# Shaping a helical minibinder against a YceI-like protein

Our target is a lipid/polyisoprenoid-binding YceI-like domain-containing protein from Bacteroidota, possibly just one domain of it: MKIIFQILLALAPLLTSAQTKVSFNKSKSTITYAMNHILHAWEGTSNQLNGLVQLNTNGQIDKVAMIAKVSSLDSKSSNRDAHMLEVVESLKYPNISFQSTSVTESGKDKLLVKGILEFHGIKKETSFEAMSKKKEKETVVTGNFIFLLEDFKIERPSFMLTKVDNEVKVNFEITF

Our starting design is a 74-residue minibinder: MTLLEKNIKRFDEYFERFENEAGGDYSGATLEEEKELEDIIDYLGMSKKASKEEKAKVNLAFINLRKHRERRAQ

Here is the predicted structure of the unmutated complex.
């Protein structure tokens, strides 16, 4: 009895220390930004996300980190994309990154994600809800959030004496 | 030639054809020409480096091209 109990105590740390890190499936993972101007709207998509998901021992999402080059955003206009790279100073600040500070369940198949979004050399706390669903052998996480261009010290372009909207809507689909 | 210079040159060719010669009538433009011109207008209209004079031409072309596209969509 006593010997079996001591053996079980020696194994307990091994059972609680396992954590799994899984990379994003790049071919099934995207972010899409949406820009609005009173006269014109457009979107840009990247499918070149480099990210990791850390799962706890219960298979729940524990941490998330992502990095993508700003140059990977494709609006299907080379002129628009070139101008965007100038506006965001991509030579000096080539990356968009996100690193979670907490991931908690907020309902069935729902997550509350908090973390730091870094863009244009500025770090901002960002919080959003996401849906997490298992499909066959993969997990798909979808959601959206809004950020403000001026919070990242981006000078908002103007056309016809009107600036593009300060709000940028981001939609994401992450598969792992 | 810089991307700005290429777009100004191409825009001025369209401006001569559709604004100066055609009086702001874009009915002679192909869909491909409209798409290219809209793309150039967006780039030049938002540029900080394009001159005030060039931006005024861009604004005029935007208005007239938009009227043409709205009329066709009816």
């Amino acid at each position: 009895m006593k010997i079996i109990f001591q053996i079980l105590l020696a194994l307990a740390p091994l059972l609680t220390s396992a954590q799994t890190k899984v990379s994003f499936n790049k071919s099934k993972s995207t972010i899409t930004y949406a820009m609005n101007h009173i006269l014109h709207a457009w979107e840009g998509t990247s499918n070149q996300l480099n990210g990791l998901v850390q799962l706890n021992t219960n298979g729940q999402i524990d941490k998330v980190a992502m990095i993508a080059k700003v140059s990977s955003l494709d609006s299907k206009s080379s002129n628009r994309d070139a101008h965007m790279l100038e506006v965001v100073e991509s030579l000096k600040y080539p990356n968009i990154s996100f690193q979670s500070t907490s991931v908690t369940e907020s309902g069935k198949d729902k997550l509350l994600v908090k973390g730091i979004l870094e863009f244009h050399g500025i770090k901002k706390e960002t919080s959003f809800e996401a849906m997490s669903k298992k499909k066959e052998k993969e997990t798909v996480v979808t959601g959206n959030f809004i950020f403000l261009l001026e919070d990242f010290k981006i000078e908002r372009p103007s056309f016809m004496l009107t600036k593009v909207d300060n709000e940028v809507k981001v939609n994401f689909e992450i598969t792992f | 030639m810089t991307l700005l210079e290429k777009n100004i040159k191409r825009f001025d060719e369209y401006f001569e054809r559709f604004e100066n010669e055609a009086g702001g009538d874009y009915s002679g433009a192909t869909l491909e020409e409209e798409k290219e011109l809209e793309d150039i207008i967006d780039y030049l209209g938002m540029s900080k480096k394009a001159s005030k004079e060039e931006k005024a031409k861009v604004n005029l072309a935007f208005i007239n091209l938009r009227k043409h596209r709205e009329r066709r969509a009816q």

The site on the target includes a polar stretch around Ser77, Asn79 and His83, a strand carrying His40 beside Leu39, and a largely hydrophobic loop around Phe159. The binder meets it mainly with its second and third helices.

Each round mutates the baseline, our best design so far. All the structures and changes in binding are computed, and none is measured.

## The binder's second and third helices

We begin with p.Asp39Phe, in helix 2. Of the two designs, the baseline is predicted to be by far the better binder. Asp39 hydrogen-bonds to target Ser77 and rests against Asn79, while the variant cannot be placed reliably. A phenyl ring cannot make that bond and probably suits this polar patch poorly.

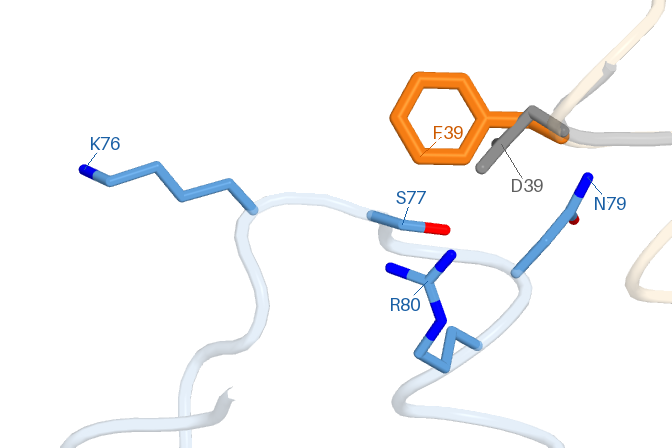
Here p.Asp39Phe is overlaid on the earlier pose near target Ser77 and Asn79, with the old side chain gray, the new one orange and target residues blue. In every panel, a dashed line is a polar contact in that particular model; a bond that most other predictions lack is treated as absent in the text.

Round two combines p.Leu3Met, p.Ile41Lys and p.Asp42Val. Predicted binding is much weaker than in the baseline. Leu3 only grazes the target, but Ile41 lies against its Phe159 and Asp42 forms a salt bridge with its Arg80. With no dependable pose for the variant, we cannot apportion the loss.

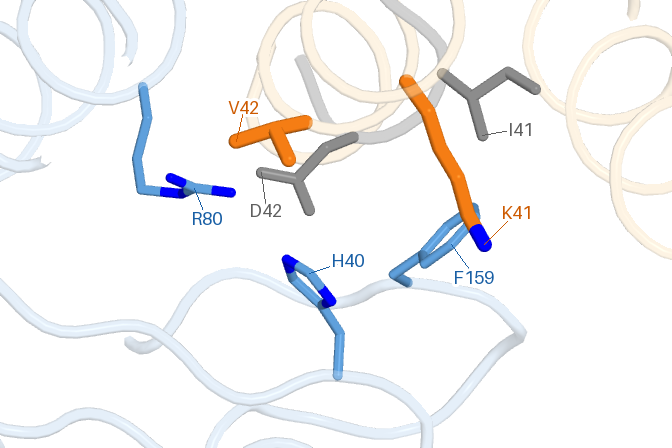
The mutations p.Ile41Lys and p.Asp42Val are overlaid on the earlier pose beside target His40, Arg80 and Phe159.

Next, p.Arg66Lys in helix 3 is a roughly neutral change for modelled binding. Arginine just brushes target Leu39, and lysine makes no lasting contact, so there seems little to lose. We keep arginine.

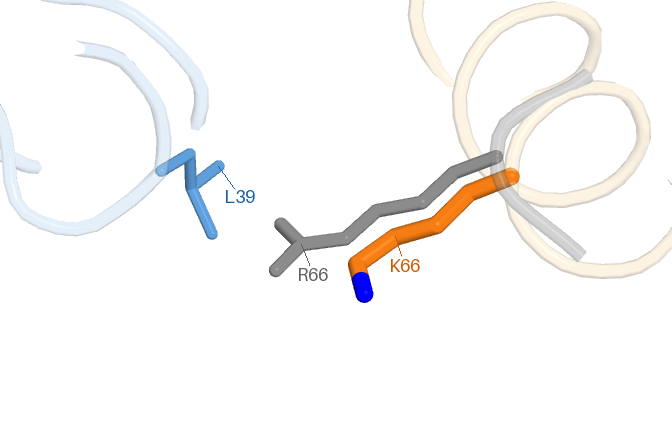
We see p.Arg66Lys beside target Leu39.

Round four brings p.Asp42Tyr, in helix 2. This mutant is expected to bind more avidly than the baseline. Aspartate touches target His40 and pairs with Arg80. Tyrosine gives up that salt bridge, hydrogen-bonds to His40 and lies against both His40 and Phe159. Its ring plausibly suits these aromatic neighbors better than a small, charged group does. We carry Tyr42 forward.

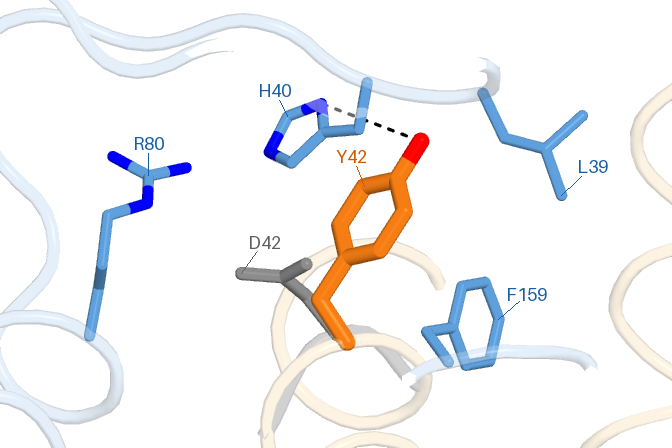
Target Leu39, His40, Arg80 and Phe159 are drawn around p.Asp42Tyr.

Round five joins p.Asn7Gly, p.Tyr42Met and p.Phe62Leu, which produce far looser predicted binding. In helix 1, Gly7 loses the hydrogen bond to target Asn79. Met42 still packs but cannot keep the bond to target His40, and Leu62 in helix 3 holds target Phe159 while losing Leu39. New contacts elsewhere, including a salt bridge from binder Asp39 to target Arg80, evidently do not compensate.

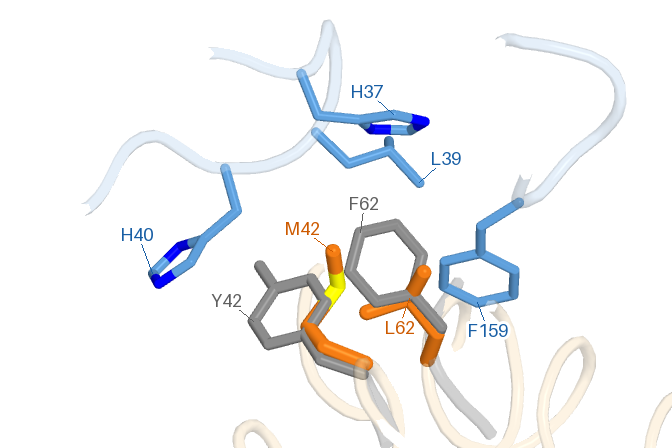
Here are p.Tyr42Met and p.Phe62Leu with target His37, Leu39, His40 and Phe159.

## Around the target's histidines

For round six, we compare p.Glu34Ala, p.Met46Tyr and p.Leu60Lys with the baseline, and the prediction comes out better. Binder positions 34 and 60 have no persistent target contact before or after. In helix 2, Met46 sits against target Trp42, Pro157, Phe159 and Val164. Tyr46 leaves Trp42, keeps the others, adds His83 and Ser158, and hydrogen-bonds to His40. A ring with a polar tip seems well matched to this mixed surface, although the round does not isolate it. All three mutations enter the baseline.

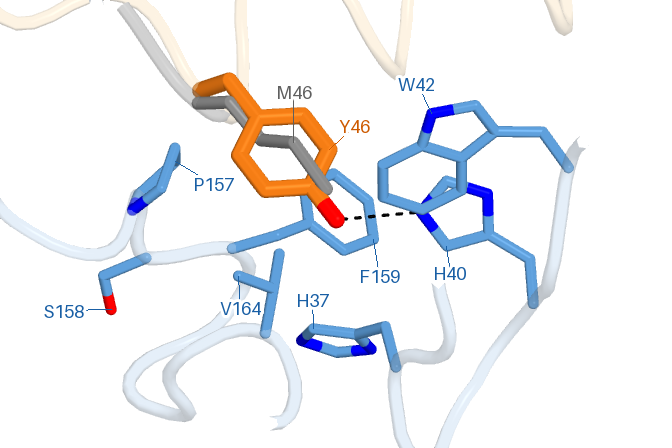
This view shows p.Met46Tyr among target His40, Trp42, Pro157, Phe159 and Val164.

Round seven tries p.Asp39Gln, p.Tyr46Arg and p.Arg66Leu. Between variant and baseline, the predictions strongly prefer the baseline. Each replaced residue now hydrogen-bonds to the target: Asp39 to Ser77 and Asn79, Tyr46 to His40, and Arg66 to the backbone of Leu39. Disturbing those bonds may be the cost, but the variant has no trustworthy pose to inspect.

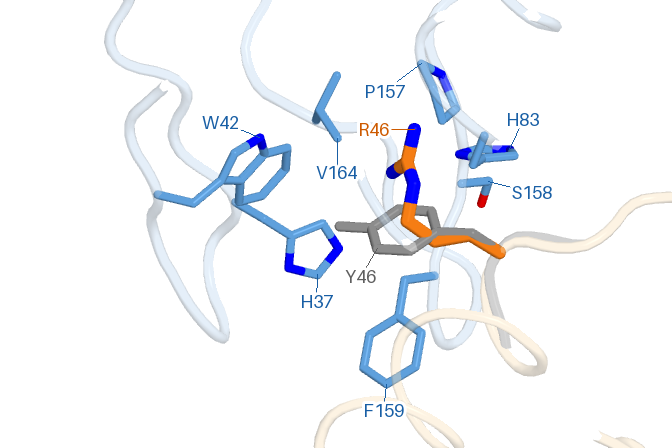
We overlay p.Tyr46Arg on the earlier pose, near target His83, Pro157 and Phe159.

With p.Ile41Leu, p.Tyr43Trp and p.Tyr46Leu, all in helix 2, the modelled association is much weaker. In the baseline, Ile41 meets target Phe159, Tyr43 meets Asn79 and His83, and Tyr46 reaches from the histidines to the loop. The variant's placement is uncertain, but hydrophobic character alone appears insufficient.

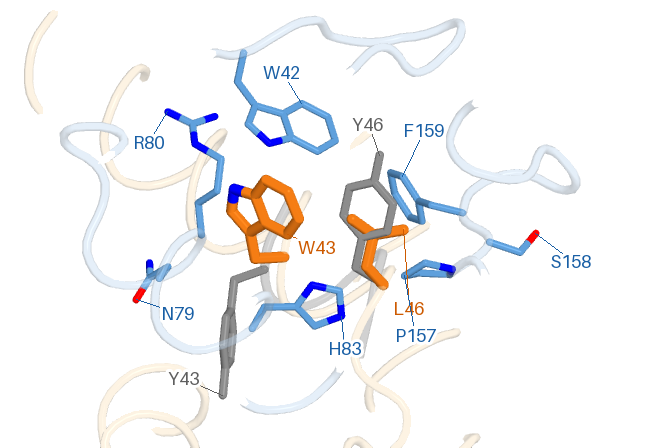
The mutations p.Tyr46Leu and p.Tyr43Trp appear with target Asn79, His83 and Phe159.

Introduced alone in round nine, p.Tyr46Gln is a large setback for predicted binding. Glutamine still touches target His83, Pro157 and Phe159, but loses Ser158, Val164 and the bond to His40. A polar tip apparently cannot stand in for tyrosine's reach and broad face.

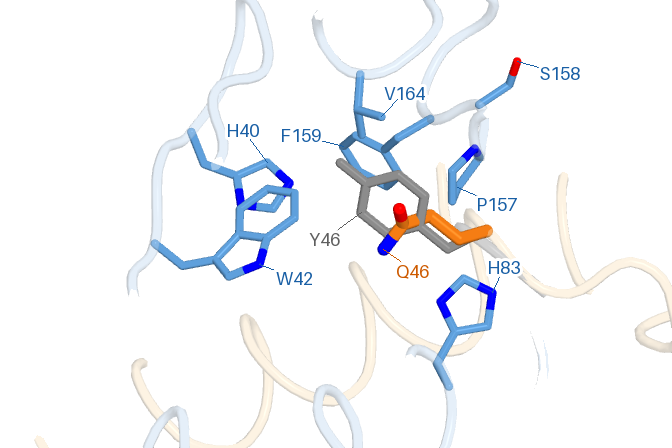
Target His40, His83, Pro157, Phe159 and Val164 surround p.Tyr46Gln.

The next mutant, p.Tyr43Phe, is expected to bind about as well as the baseline. Either ring rests on target Asn79 and His83, suggesting that the hydroxyl is dispensable. A salt bridge also appears between binder Lys49 and target Glu86, with no clear net benefit. Tyr43 stays.

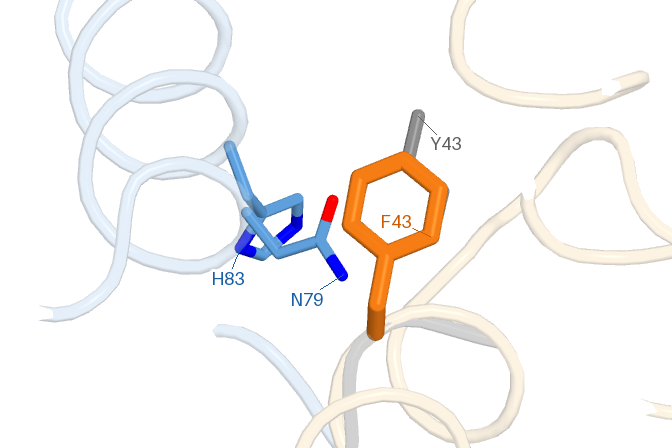
We see p.Tyr43Phe beside target Asn79 and His83.

## Along the target's Phe159 loop

Round eleven combines p.Gly45Trp, p.Asn59Trp and p.Phe62Tyr, producing much looser computed binding. Gly45 in helix 2 only skims the loop, whereas Trp45 presses on target Phe159 and Met160. In helix 3, Trp59 keeps the contact with Met160, but Tyr62 loses target Leu39. Binder Tyr43 also loses target His83, so the added bulk may shift the binder out of place.

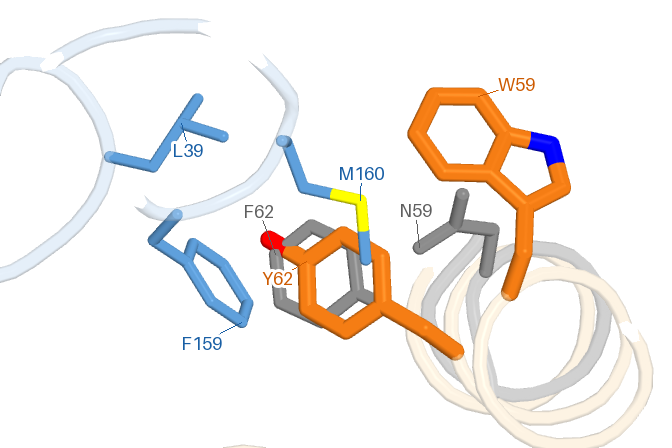
Here are p.Phe62Tyr and p.Asn59Trp with target Leu39, Phe159 and Met160.

Now set p.Tyr42Gln, p.Tyr46Ile and p.Phe62Tyr against the baseline: the prediction is far worse. Gln42 loses target Phe159, and Ile46 loses His40, Ser158 and Val164. Binder Arg66 also drops its bond to the target backbone. Tyr62 keeps phenylalanine's contacts this time, which points tentatively to the missing rings in helix 2.

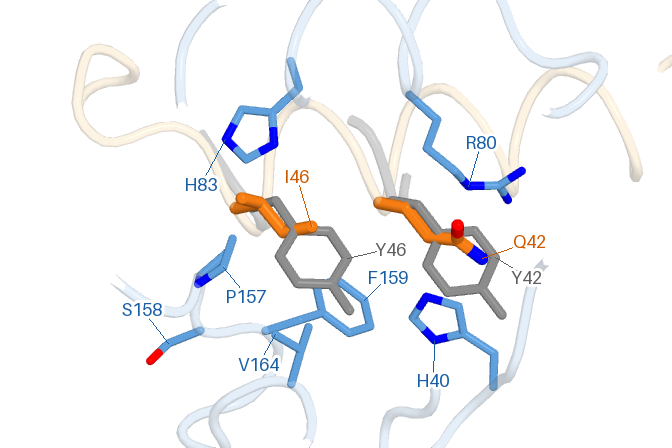
This view shows p.Tyr46Ile and p.Tyr42Gln with target His40, His83, Pro157 and Phe159.

Round thirteen brings p.Leu3Tyr, p.Asp39Leu and p.Tyr42His. The better predicted binder, by a wide margin, is the baseline. Leu3 is peripheral, but leucine at binder position 39 cannot reproduce the bonds to target Ser77 and Asn79, and His42 offers target His40 and Phe159 a smaller, more polar ring. These remain inferences, since no reliable pose emerges.

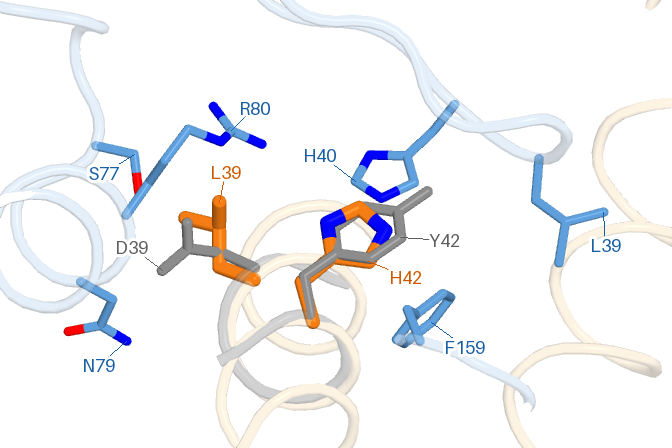
The mutations p.Tyr42His and p.Asp39Leu appear with target His40, Ser77, Asn79 and Phe159.

In the variant with p.Ile41Phe, p.Lys48Phe and p.Arg66Tyr, predicted binding is weaker. Phe48, in a binder loop, trades a salt bridge with target Glu155 for packing against Val87, Glu155 and Pro157. Phe41 scarcely reaches target Phe159, Tyr66 loses the bond to target Leu39, and binder Phe62 leaves target Met160. Tyr46 gains contacts with target His37 and His83, but the losses seem to dominate.

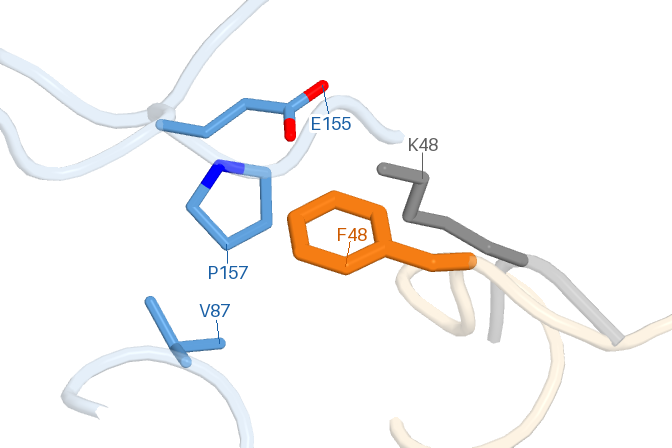
Target Val87, Glu155 and Pro157 are drawn around p.Lys48Phe.

In round fifteen, p.Tyr42Phe is an essentially neutral change for modelled binding. Both rings lie against target His40 and Phe159. In this baseline, the hydrogen bond to His40 comes from Tyr46 and no longer from Tyr42, which may explain why the hydroxyl can go. We retain Tyr42.

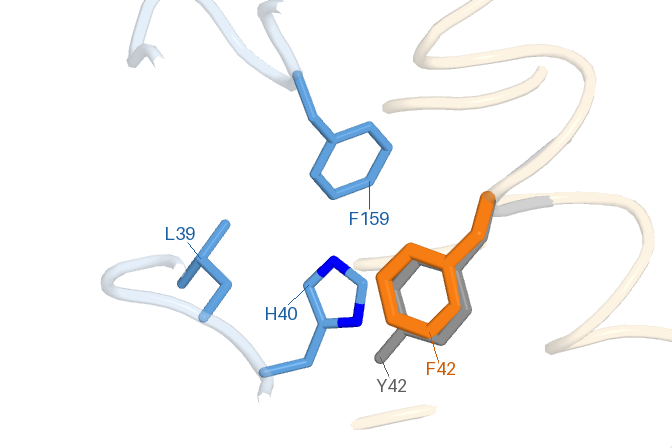
We see p.Tyr42Phe with target Leu39, His40 and Phe159.

## Binder positions 45 and 46 and the surrounding face

The mutant carrying p.Tyr42Ala, p.Gly45Arg and p.Arg66Tyr is expected to bind far less avidly. It removes the ring beside target His40 and Phe159, puts a long, charged chain near the target loop, and replaces the arginine bonded to target Leu39. Any of these could matter, and its position on the target is unresolved.

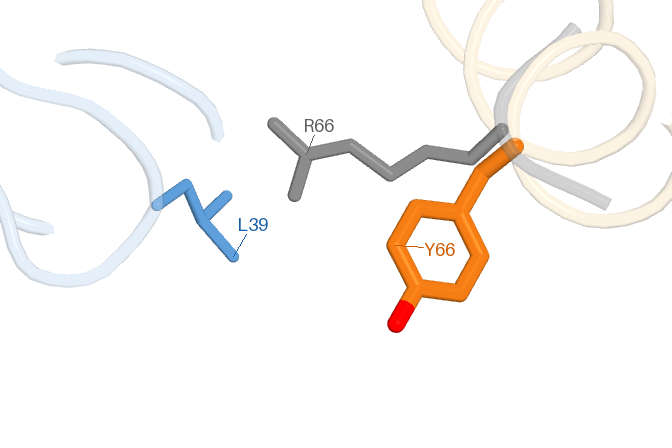
Here p.Arg66Tyr is overlaid on the earlier pose beside target Leu39.

Together, p.Asp39His, p.Gly45Ile and p.Asn59Ile produce much looser predicted binding. Asp39 normally bonds to target Ser77 and Asn79, Gly45 skims Ser158 and Phe159, and Asn59 touches Met160. Lost hydrogen bonds or crowding at the loop are plausible causes, but there is no credible pose to distinguish them.

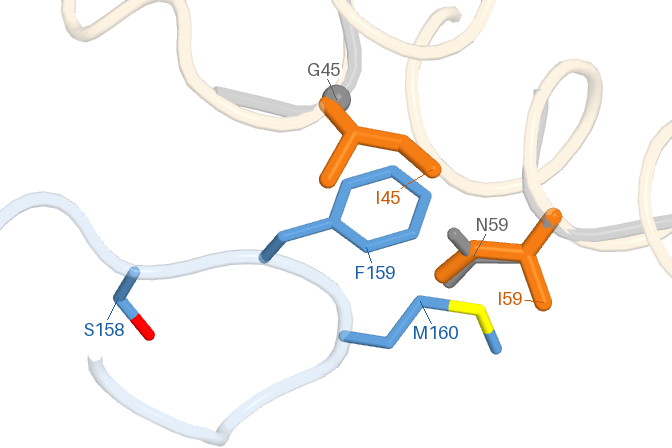
We overlay p.Asn59Ile and p.Gly45Ile on the earlier pose, near target Ser158, Phe159 and Met160.

Round eighteen sets p.Tyr46Lys against the baseline, and the computed result is far worse. The variant cannot be placed with any certainty. Lysine lacks the ring that spans target His40, His83 and the Phe159 loop, and its charge may be costly to bury there.

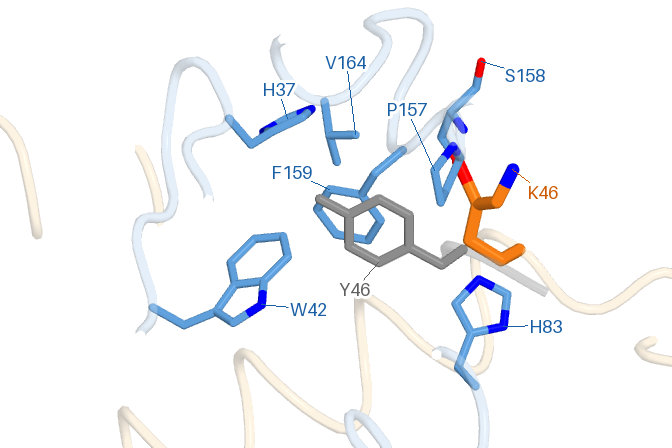
This view shows p.Tyr46Lys among target Trp42, His83, Pro157, Phe159 and Val164.

## The whole interface

The best design carries p.Glu34Ala, p.Asp42Tyr, p.Met46Tyr and p.Leu60Lys. It is predicted to bind far better than the start, with a confidently modelled interface.

Its sequence is: MTLLEKNIKRFDEYFERFENEAGGDYSGATLEEAKELEDIIYYLGYSKKASKEEKAKVNKAFINLRKHRERRAQ

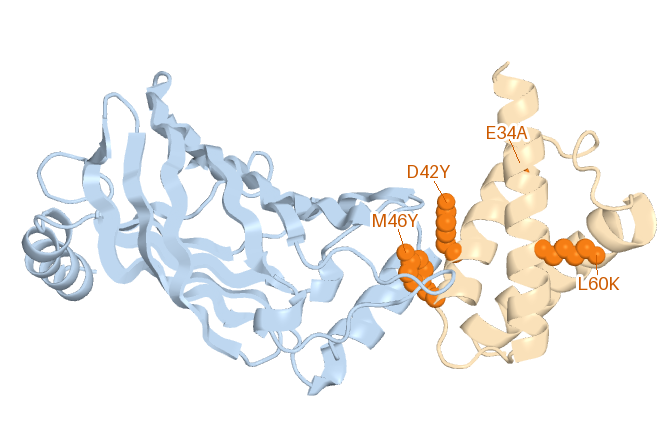
The final complex shows the target in pale blue and the binder in pale orange, with side chains that differ from the start as orange spheres.

So what does this target want? The predictions favor an aromatic face on binder helix 2. Position 46 prefers tyrosine, which bonds to target His40 while covering His83 and the Phe159 loop. Tyrosine or phenylalanine serves at position 42, against target His40 and Phe159, and at position 43, against target Asn79 and His83. Beside them, the predictions favor Asp39, a small polar partner for target Ser77 and Asn79.

Around that core, they support keeping binder Ile41 and Phe62 for hydrophobic packing, Asn59 against target Met160, Asn7 and Arg66 for hydrogen bonds, and Lys48 opposite target Glu155. That evidence comes from combined mutations, so it is less certain.

The clearest things to avoid are glutamine or lysine at binder position 46 and phenylalanine at 39. Combinations that remove the ring at 42 or add bulk at Gly45 are also predicted to bind much worse.